# Nanobody variants against a ROK family protein from unclassified Caloramator

Target, a ROK family protein from unclassified Caloramator (possibly one domain of it): MTIHELSLMGDERAICAINRAAEYLGLAVANLINTFNPQLIVLGGDLIDVNDYYLNGTIENAKKYALPDLYESCTIKRADTKGDAIIKGATVLVLDNLFDNI

Starting nanobody, the first current lead, with residues numbered sequentially along the chain: QVQLVESGGGSVQAGGSLRLSCAASGVTLSNYNTGWFRQAPGKQREFVAAIMYKGGPTYYADSVKGRFTITRDNAKNTMYLQMDSLKPEDTAVYYCNALVLTPTGYIQVYWGQGTQVTVSS

Predicted structure:
Amino acid sequence: MTIHELSLMGDERAICAINRAAEYLGLAVANLINTFNPQLIVLGGDLIDVNDYYLNGTIENAKKYALPDLYESCTIKRADTKGDAIIKGATVLVLDNLFDNI
Amino acid sequence: QVQLVESGGGSVQAGGSLRLSCAASGVTLSNYNTGWFRQAPGKQREFVAAIMYKGGPTYYADSVKGRFTITRDNAKNTMYLQMDSLKPEDTAVYYCNALVLTPTGYIQVYWGQGTQVTVSS
């Protein structure tokens, strides 16, 4: 069983793992927001793509650690799984926005 | 605060039916993944059924698939477990839960107190 499936079944170890992962990923997203002031962050990955608790937990943790004004001006969303370049571009999309603002 | 209260348990003959209810307060159930678990004496608590938030899919343990149906009434903020074709093996205390994402990004699991289901031959 995947960690996603275990969490659906109420497995407390899977839920604990998701809580910790969302905190770490959220902190990383907040660091990107604070460093680059991006307009858009696109998140992708096997668990992010399917587990809304992980996605939303990550977003709430990013809100917790990001500078409020920068967080409010940034959109954080899941990658479009039909767009392969967008999936690969979670960091690239942010960097593309940075270069466009130069 | 968040409370989940199960009801509808009782005694029934094999082949009979029961409907369990899980009434929630302090939380809107449709916003979260919710489910039913059971624990028979001397056994570990086991998964029975789950319903995902926002009208998402339902999931069932293999042992109850085709016999049990989980539903949610959003207007009443209540989740149900319809149990048909009951067997003595279904005898257990049944618990509902809700997986609530707190504003701080933490998944908090809430449990009800449980309701006894007894199925006799």

Every structure and binding outcome described here is computed by a structure prediction model; none has been measured.

1. Applied to the current lead, Gly105Ala with Tyr106Phe is predicted to disfavor binding strongly. Both positions lie in the binder's CDR3. In the lead, the backbone of Gly105 hydrogen-bonds to target Asn61, and Tyr106 packs against target Asn19. With the replacements, the model settles on no reliable placement, so the new contacts cannot be read. Phe106 lacks tyrosine's hydroxyl, and that lost polarity beside Asn19 may matter, but the pair does not show which replacement does the harm. The lead is unchanged.

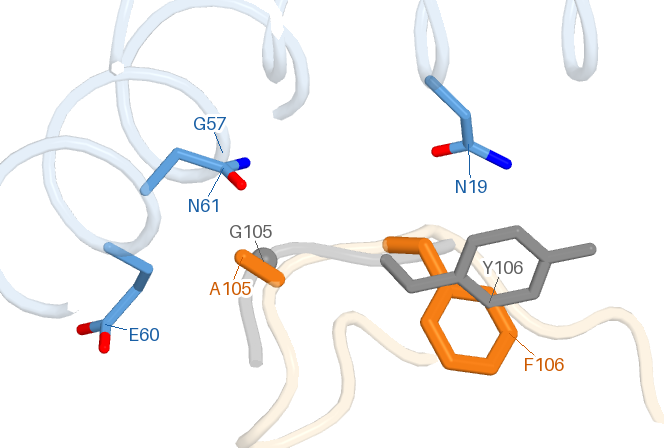
Close-up of Gly105Ala and Tyr106Phe, with the old side chains in gray, the new ones in orange, and target residues Asn19, Gly57, Glu60 and Asn61 in blue. The close-ups each come from a single predicted structure, whose polar contacts are dashed; the text follows the consensus of the predictions, so the two can differ.

2. When Val100Thr is introduced into the current lead, predicted binding to the target is weakened. Val100 is a CDR3 residue that only grazes target Tyr53, and Thr100 does the same. The two side chains are close in size, so the likelier cause is threonine's added polarity, although the contacts themselves show no difference. The lead stays as it was.

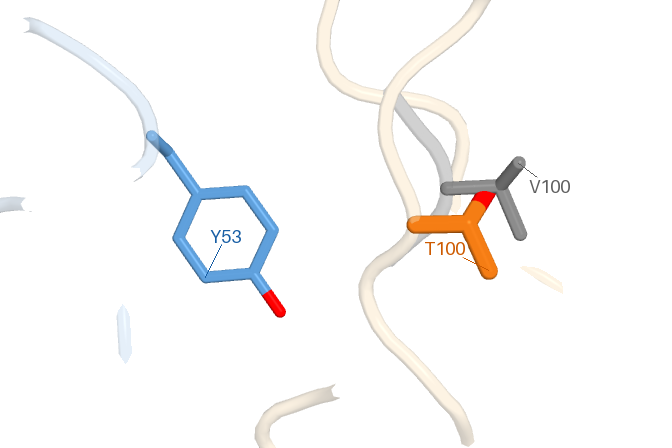
Close-up of Val100Thr beside target Tyr53.

3. From what the model says, Leu101Val likely diminishes binding, and by a large margin. Leu101, also in CDR3, packs across target Tyr53, Asn56 and Gly57. Once valine replaces it, no dependable pose emerges. Valine is shorter and still hydrophobic, so lost reach is a reasonable inference in this loop context. The lead is retained.

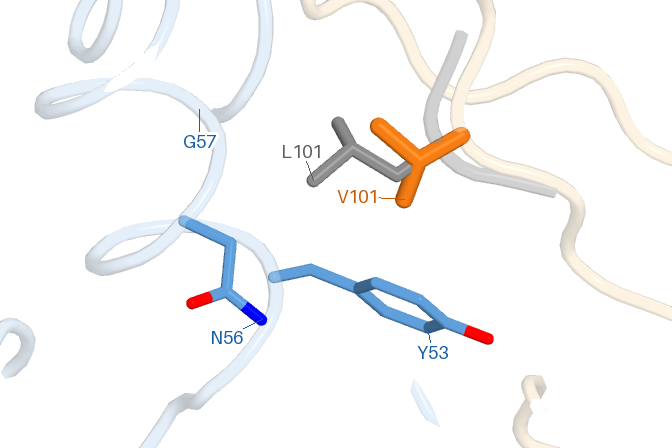
Close-up of Leu101Val with target residues Tyr53, Asn56 and Gly57.

4. Applied to the current lead, Tyr32His with Thr104Arg is predicted to disfavor binding. Tyr32, in CDR1, makes slight contact with target Tyr53, and His32 does no more. Thr104, in CDR3, lies loosely near target Glu60, Asn61 and Lys64; Arg104 brings a positive charge close to the positive charge of Lys64. Repulsion there is a plausible reason, but the histidine replacement came along with it and its share is unknown. The lead does not change.

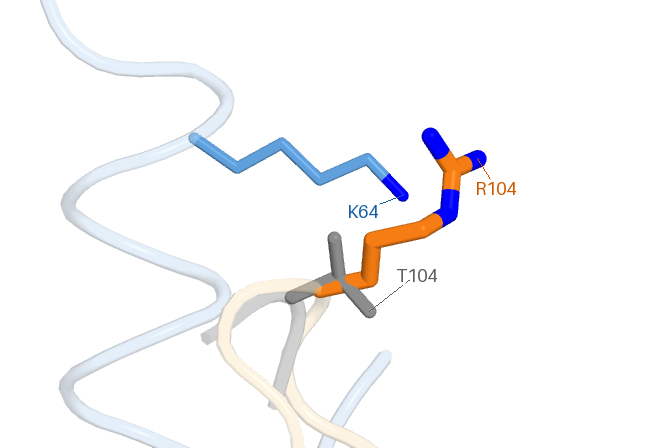
Close-up of Thr104Arg with target Lys64.

5. When Ala50Ile, Tyr59Leu and Leu99Tyr are introduced together into the current lead, predicted binding to the target is greatly weakened. In the lead, Ala50 (CDR2) lightly touches target Leu8, and Tyr59 (CDR2) packs on the same residue. Leu99 (CDR3) packs on target Ile15 and Tyr53, and its backbone hydrogen-bonds to Tyr53. The triple variant gives no trustworthy pose. Crowding from the larger side chains at 50 and 99 is one possibility, but the three effects cannot be separated. The lead remains in place.

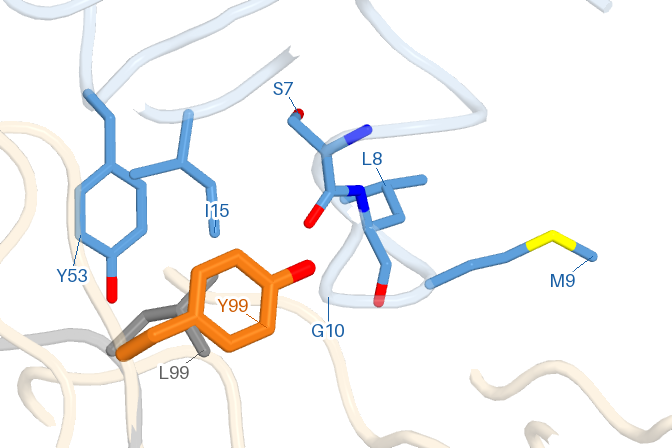
Close-up of Leu99Tyr, laid onto the earlier design's pose, with target residues Ser7, Leu8, Met9, Gly10, Ile15 and Tyr53.

6. From what the model says, Thr104Asp likely enhances binding. Where Thr104 has only loose contact with target Glu60, Asn61 and Lys64, the backbone of Asp104 hydrogen-bonds to Lys64. Elsewhere in CDR3, Tyr106 gains a hydrogen bond to target Glu23. The opposite charges of aspartate and lysine probably help as well. This is a single replacement, so the gain belongs to it, and the variant becomes the current lead.

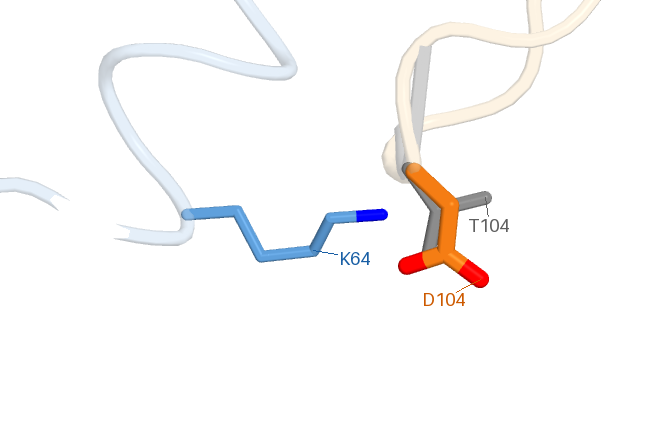
Close-up of Thr104Asp with target Lys64.

7. Applied to the current lead, Leu101Pro with Ile107Val is predicted to disfavor binding strongly. Pro101 keeps its packing on target Tyr53 but gives up Asn56 and Gly57. Val107 still packs on target Ile15 and Tyr53, and its backbone still bonds to Asn19, but the packing on Ile18 and Asn19 is gone. Nearby, binder Leu99 loses its backbone hydrogen bond to Tyr53, while Asn33 in CDR1 exchanges its backbone bond and packing there for a side-chain hydrogen bond. One inference is that Leu99, left unchanged, is too large to settle well beside its new neighbors. The lead is kept.

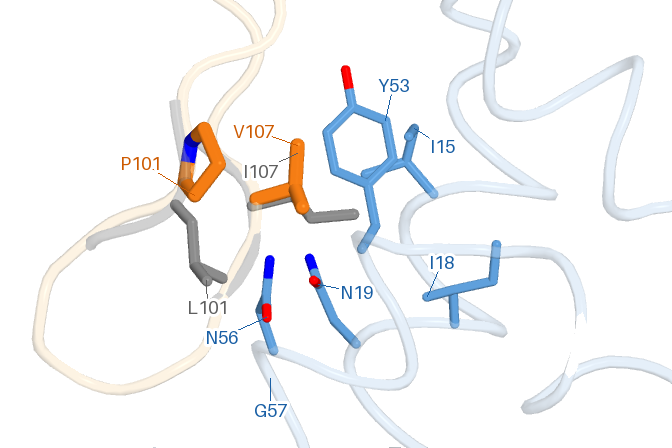
Close-up of Leu101Pro and Ile107Val with target residues Ile15, Ile18, Asn19, Tyr53, Asn56 and Gly57.

8. When Leu99Val, Leu101Pro and Ile107Val are introduced together into the current lead, predicted binding to the target is improved. Val99 still packs on target Ile15 and Tyr53, though without the backbone bond Leu99 made. Pro101 and Val107 make the same contacts as in the preceding variant, and Asn33 again uses its side chain to bond to target Tyr53. Ala50 now packs on target Met9 and binder Val109 on target Glu12, while binder Tyr53 loses its hydrogen bond to target Asp52. Leu99Val is the only difference from the preceding variant, so it accounts for the reversal in this setting, perhaps because the smaller side chain fits better there. All three replacements are carried forward in the new lead.

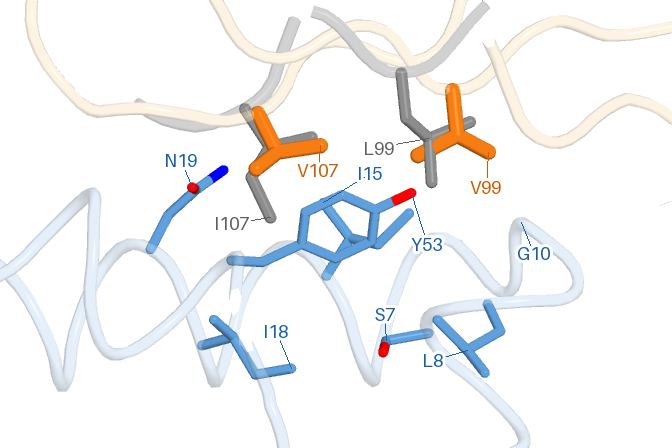
Close-up of Leu99Val and Ile107Val with target residues Ser7, Leu8, Gly10, Ile15, Ile18, Asn19 and Tyr53.

9. From what the model says, Asn33Arg with Ala50Gly likely diminishes binding severely. In the lead, the side chain of Asn33 hydrogen-bonds to target Tyr53, and Ala50 packs on target Met9. The variant yields no pose worth interpreting. Arginine is much longer than asparagine and carries a charge, which may be hard to accommodate here, while glycine has no side chain to offer Met9. The result cannot be assigned to either one. The lead stands.

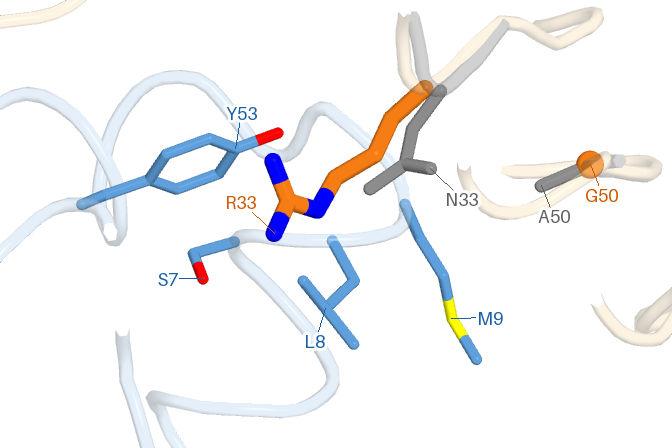
Close-up of Asn33Arg and Ala50Gly, laid onto the earlier design's pose, with target residues Ser7, Leu8, Met9 and Tyr53.

10. Applied to the current lead, Val100Ile with Thr102Ser is predicted to favor binding. Both residues are in CDR3, and neither has a lasting contact with the target before or after the change. The contacts therefore do not explain the gain. An indirect effect on the loop is possible, but nothing here demonstrates it or divides the credit. Both replacements are kept, and this variant is the new lead.

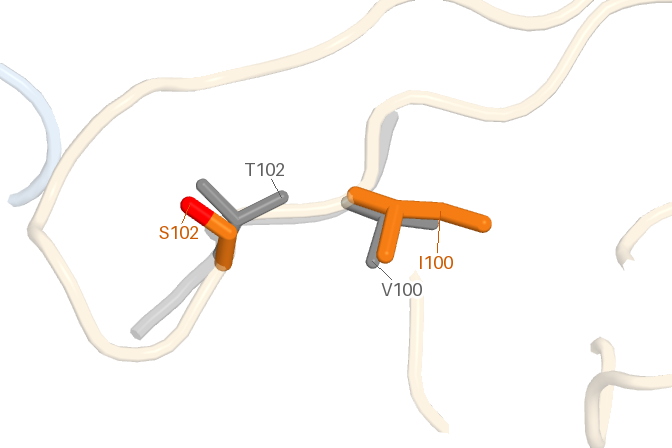
Close-up of Val100Ile and Thr102Ser, with no target residue close enough to be drawn.

11. When Val107Thr is introduced into the current lead, predicted binding to the target is weakened. Thr107 keeps the packing on target Ile15 and Tyr53 and the backbone hydrogen bond to Asn19. Tyr106 gains a hydrogen bond to target Glu23, but Ala50 loses its packing on Met9. Threonine nearly matches valine in size, so its polarity against Ile15 is the likelier drawback. The lead does not move.

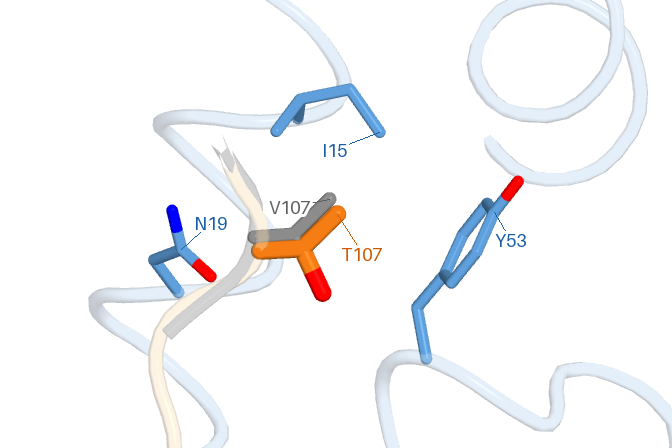
Close-up of Val107Thr with target residues Ile15, Asn19 and Tyr53.

12. From what the model says, Gly105Leu, Tyr106Asn and Val107Ile together likely diminish binding by a wide margin. In the lead, Gly105 brushes target Asn19, Asn56, Gly57 and Glu60, Tyr106 packs on Asn19, and Val107 packs on Ile15 and Tyr53. None of the replacements can be placed with confidence. Leucine adds bulk where glycine has none, a possible cause that the other two changes leave unproven. The lead is unaltered.

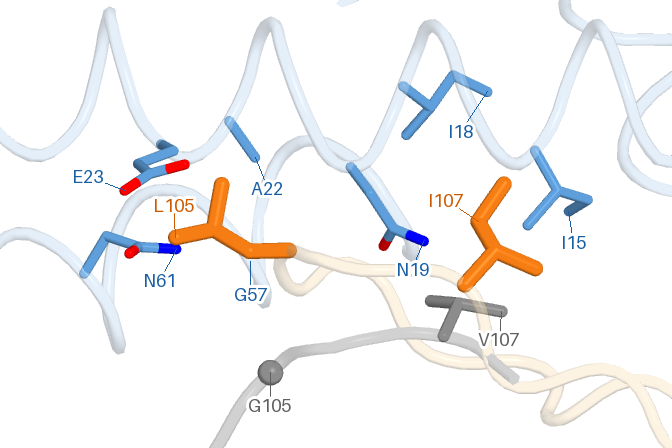
Close-up of Gly105Leu and Val107Ile, laid onto the earlier design's pose, with target residues Ile15, Ile18, Asn19, Ala22, Glu23, Gly57 and Asn61.

13. Applied to the current lead, Val107Ala is predicted to disfavor binding strongly. Ala107 keeps its backbone hydrogen bond to target Asn19 and its packing on Tyr53, but no longer packs on Ile15. Ala50 also loses Met9. Tyr106 gains packing and a hydrogen bond at target Glu23, which evidently does not compensate in the model. Alanine is probably too small to fill the space beside Ile15. The lead holds.

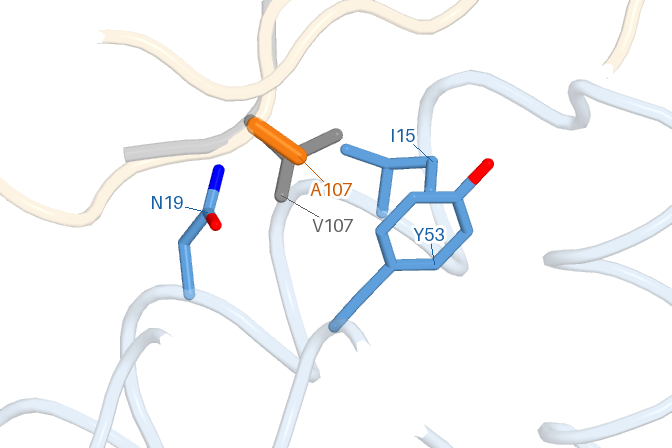
Close-up of Val107Ala with target residues Ile15, Asn19 and Tyr53.

14. When Val99His, Gly105Leu and Val109Tyr are introduced together into the current lead, predicted binding to the target is greatly weakened. Val99 packs on target Ile15 and Tyr53, and Val109, at the far end of CDR3, also packs on Ile15. The altered loop has no clear position on the target. Replacing two compact hydrophobic side chains with larger, more polar ones is a likely problem, though Gly105Leu may contribute. The lead is not replaced.

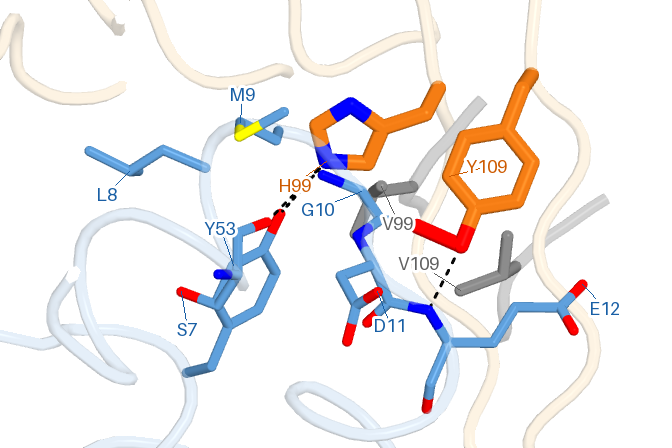
Close-up of Val99His and Val109Tyr with target residues Ser7, Leu8, Met9, Gly10, Asp11, Glu12 and Tyr53.

15. From what the model says, Ala50Glu, Pro103Leu and Val107Ile together likely diminish binding severely. Ala50 packs on target Met9, Pro103 in CDR3 skims target Glu60, and Val107 packs on Ile15 and Tyr53. The model finds no convincing arrangement for the triple variant. Glutamate would set a charge against the hydrophobic Met9, which is a plausible cost, but no single replacement is isolated. The lead persists.

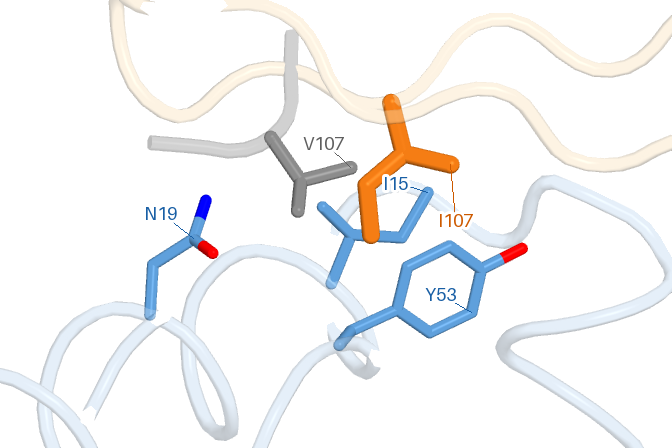
Close-up of Val107Ile with target residues Ile15, Asn19 and Tyr53.

16. Applied to the current lead, Tyr59His with Gly105Asp is predicted to disfavor binding strongly. Tyr59 now packs on target Met9, and Gly105 lies lightly against Asn19, Asn56, Gly57 and Glu60. Neither replacement has a dependable position. Asp105 would bring a negative charge near that of Glu60, a possible source of repulsion, but the loss of Tyr59 may matter as much. The lead is retained.

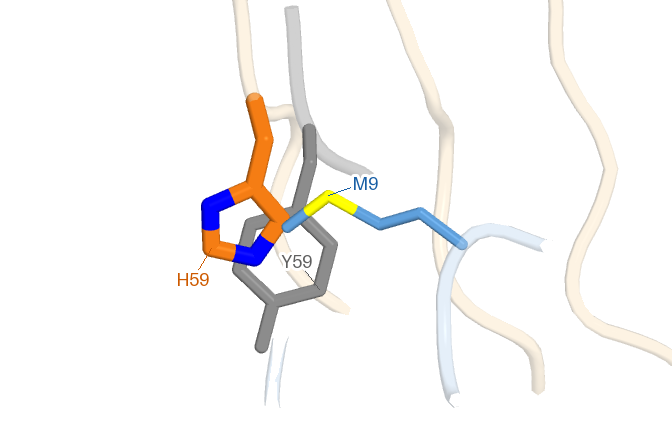
Close-up of Tyr59His with target Met9.

17. When Ala50Gly, Pro103Phe and Tyr106Met are introduced together into the current lead, predicted binding to the target is weakened. Gly50 has no steady contact, so the packing on target Met9 is lost. Phe103 touches Glu60 as lightly as Pro103 did, and Met106 still packs on Asn19. The missing side chain at 50 is the clearest change in contact, but the trio does not prove it responsible. The lead is not displaced.

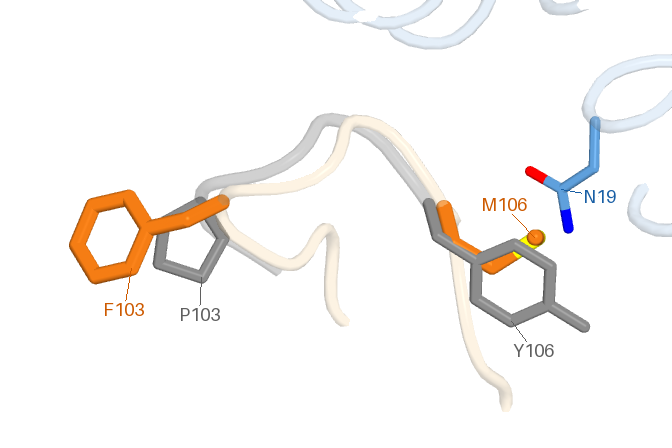
Close-up of Pro103Phe and Tyr106Met with target Asn19.

The best design overall is the variant from paragraph 10, predicted to bind far better than the starting nanobody. It carries Leu99Val, Val100Ile, Leu101Pro, Thr102Ser, Thr104Asp and Ile107Val: QVQLVESGGGSVQAGGSLRLSCAASGVTLSNYNTGWFRQAPGKQREFVAAIMYKGGPTYYADSVKGRFTITRDNAKNTMYLQMDSLKPEDTAVYYCNAVIPSPDGYVQVYWGQGTQVTVSS

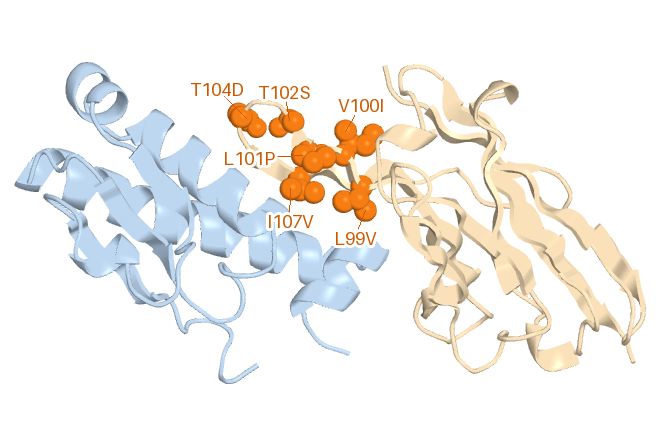
The whole final complex, with the target in pale blue, the binder in pale orange, and the side chains that differ from the start as orange spheres.

What this target wants, as far as the predictions go, is a compact hydrophobic CDR3 set against Ile15 and Tyr53. Position 107 has the clearest evidence: valine is favored over threonine and alanine, each tested alone, while a return to isoleucine appears only in failing combinations. Valine at 99 works alongside Pro101 and Val107, and Leu101 should not be changed without regard to those neighbors. Val109 also packs on Ile15, and its one replacement, tyrosine, came in a losing group.

Near Lys64, the predictions favor aspartate at 104 and give reason to avoid arginine. Position 100 seems to prefer a hydrophobic side chain even without steady contact, though isoleucine's benefit is shared with Ser102.

Around this core, the safer course is to keep Asn33 for its hydrogen bond to target Tyr53, small Ala50 and aromatic Tyr59 against Met9, Gly105 where the loop runs close to the target, and Tyr106 on Asn19. Every replacement tried at these five positions is predicted to weaken binding, but always in company, so these are cautions rather than settled rules. Single replacements there would teach the most.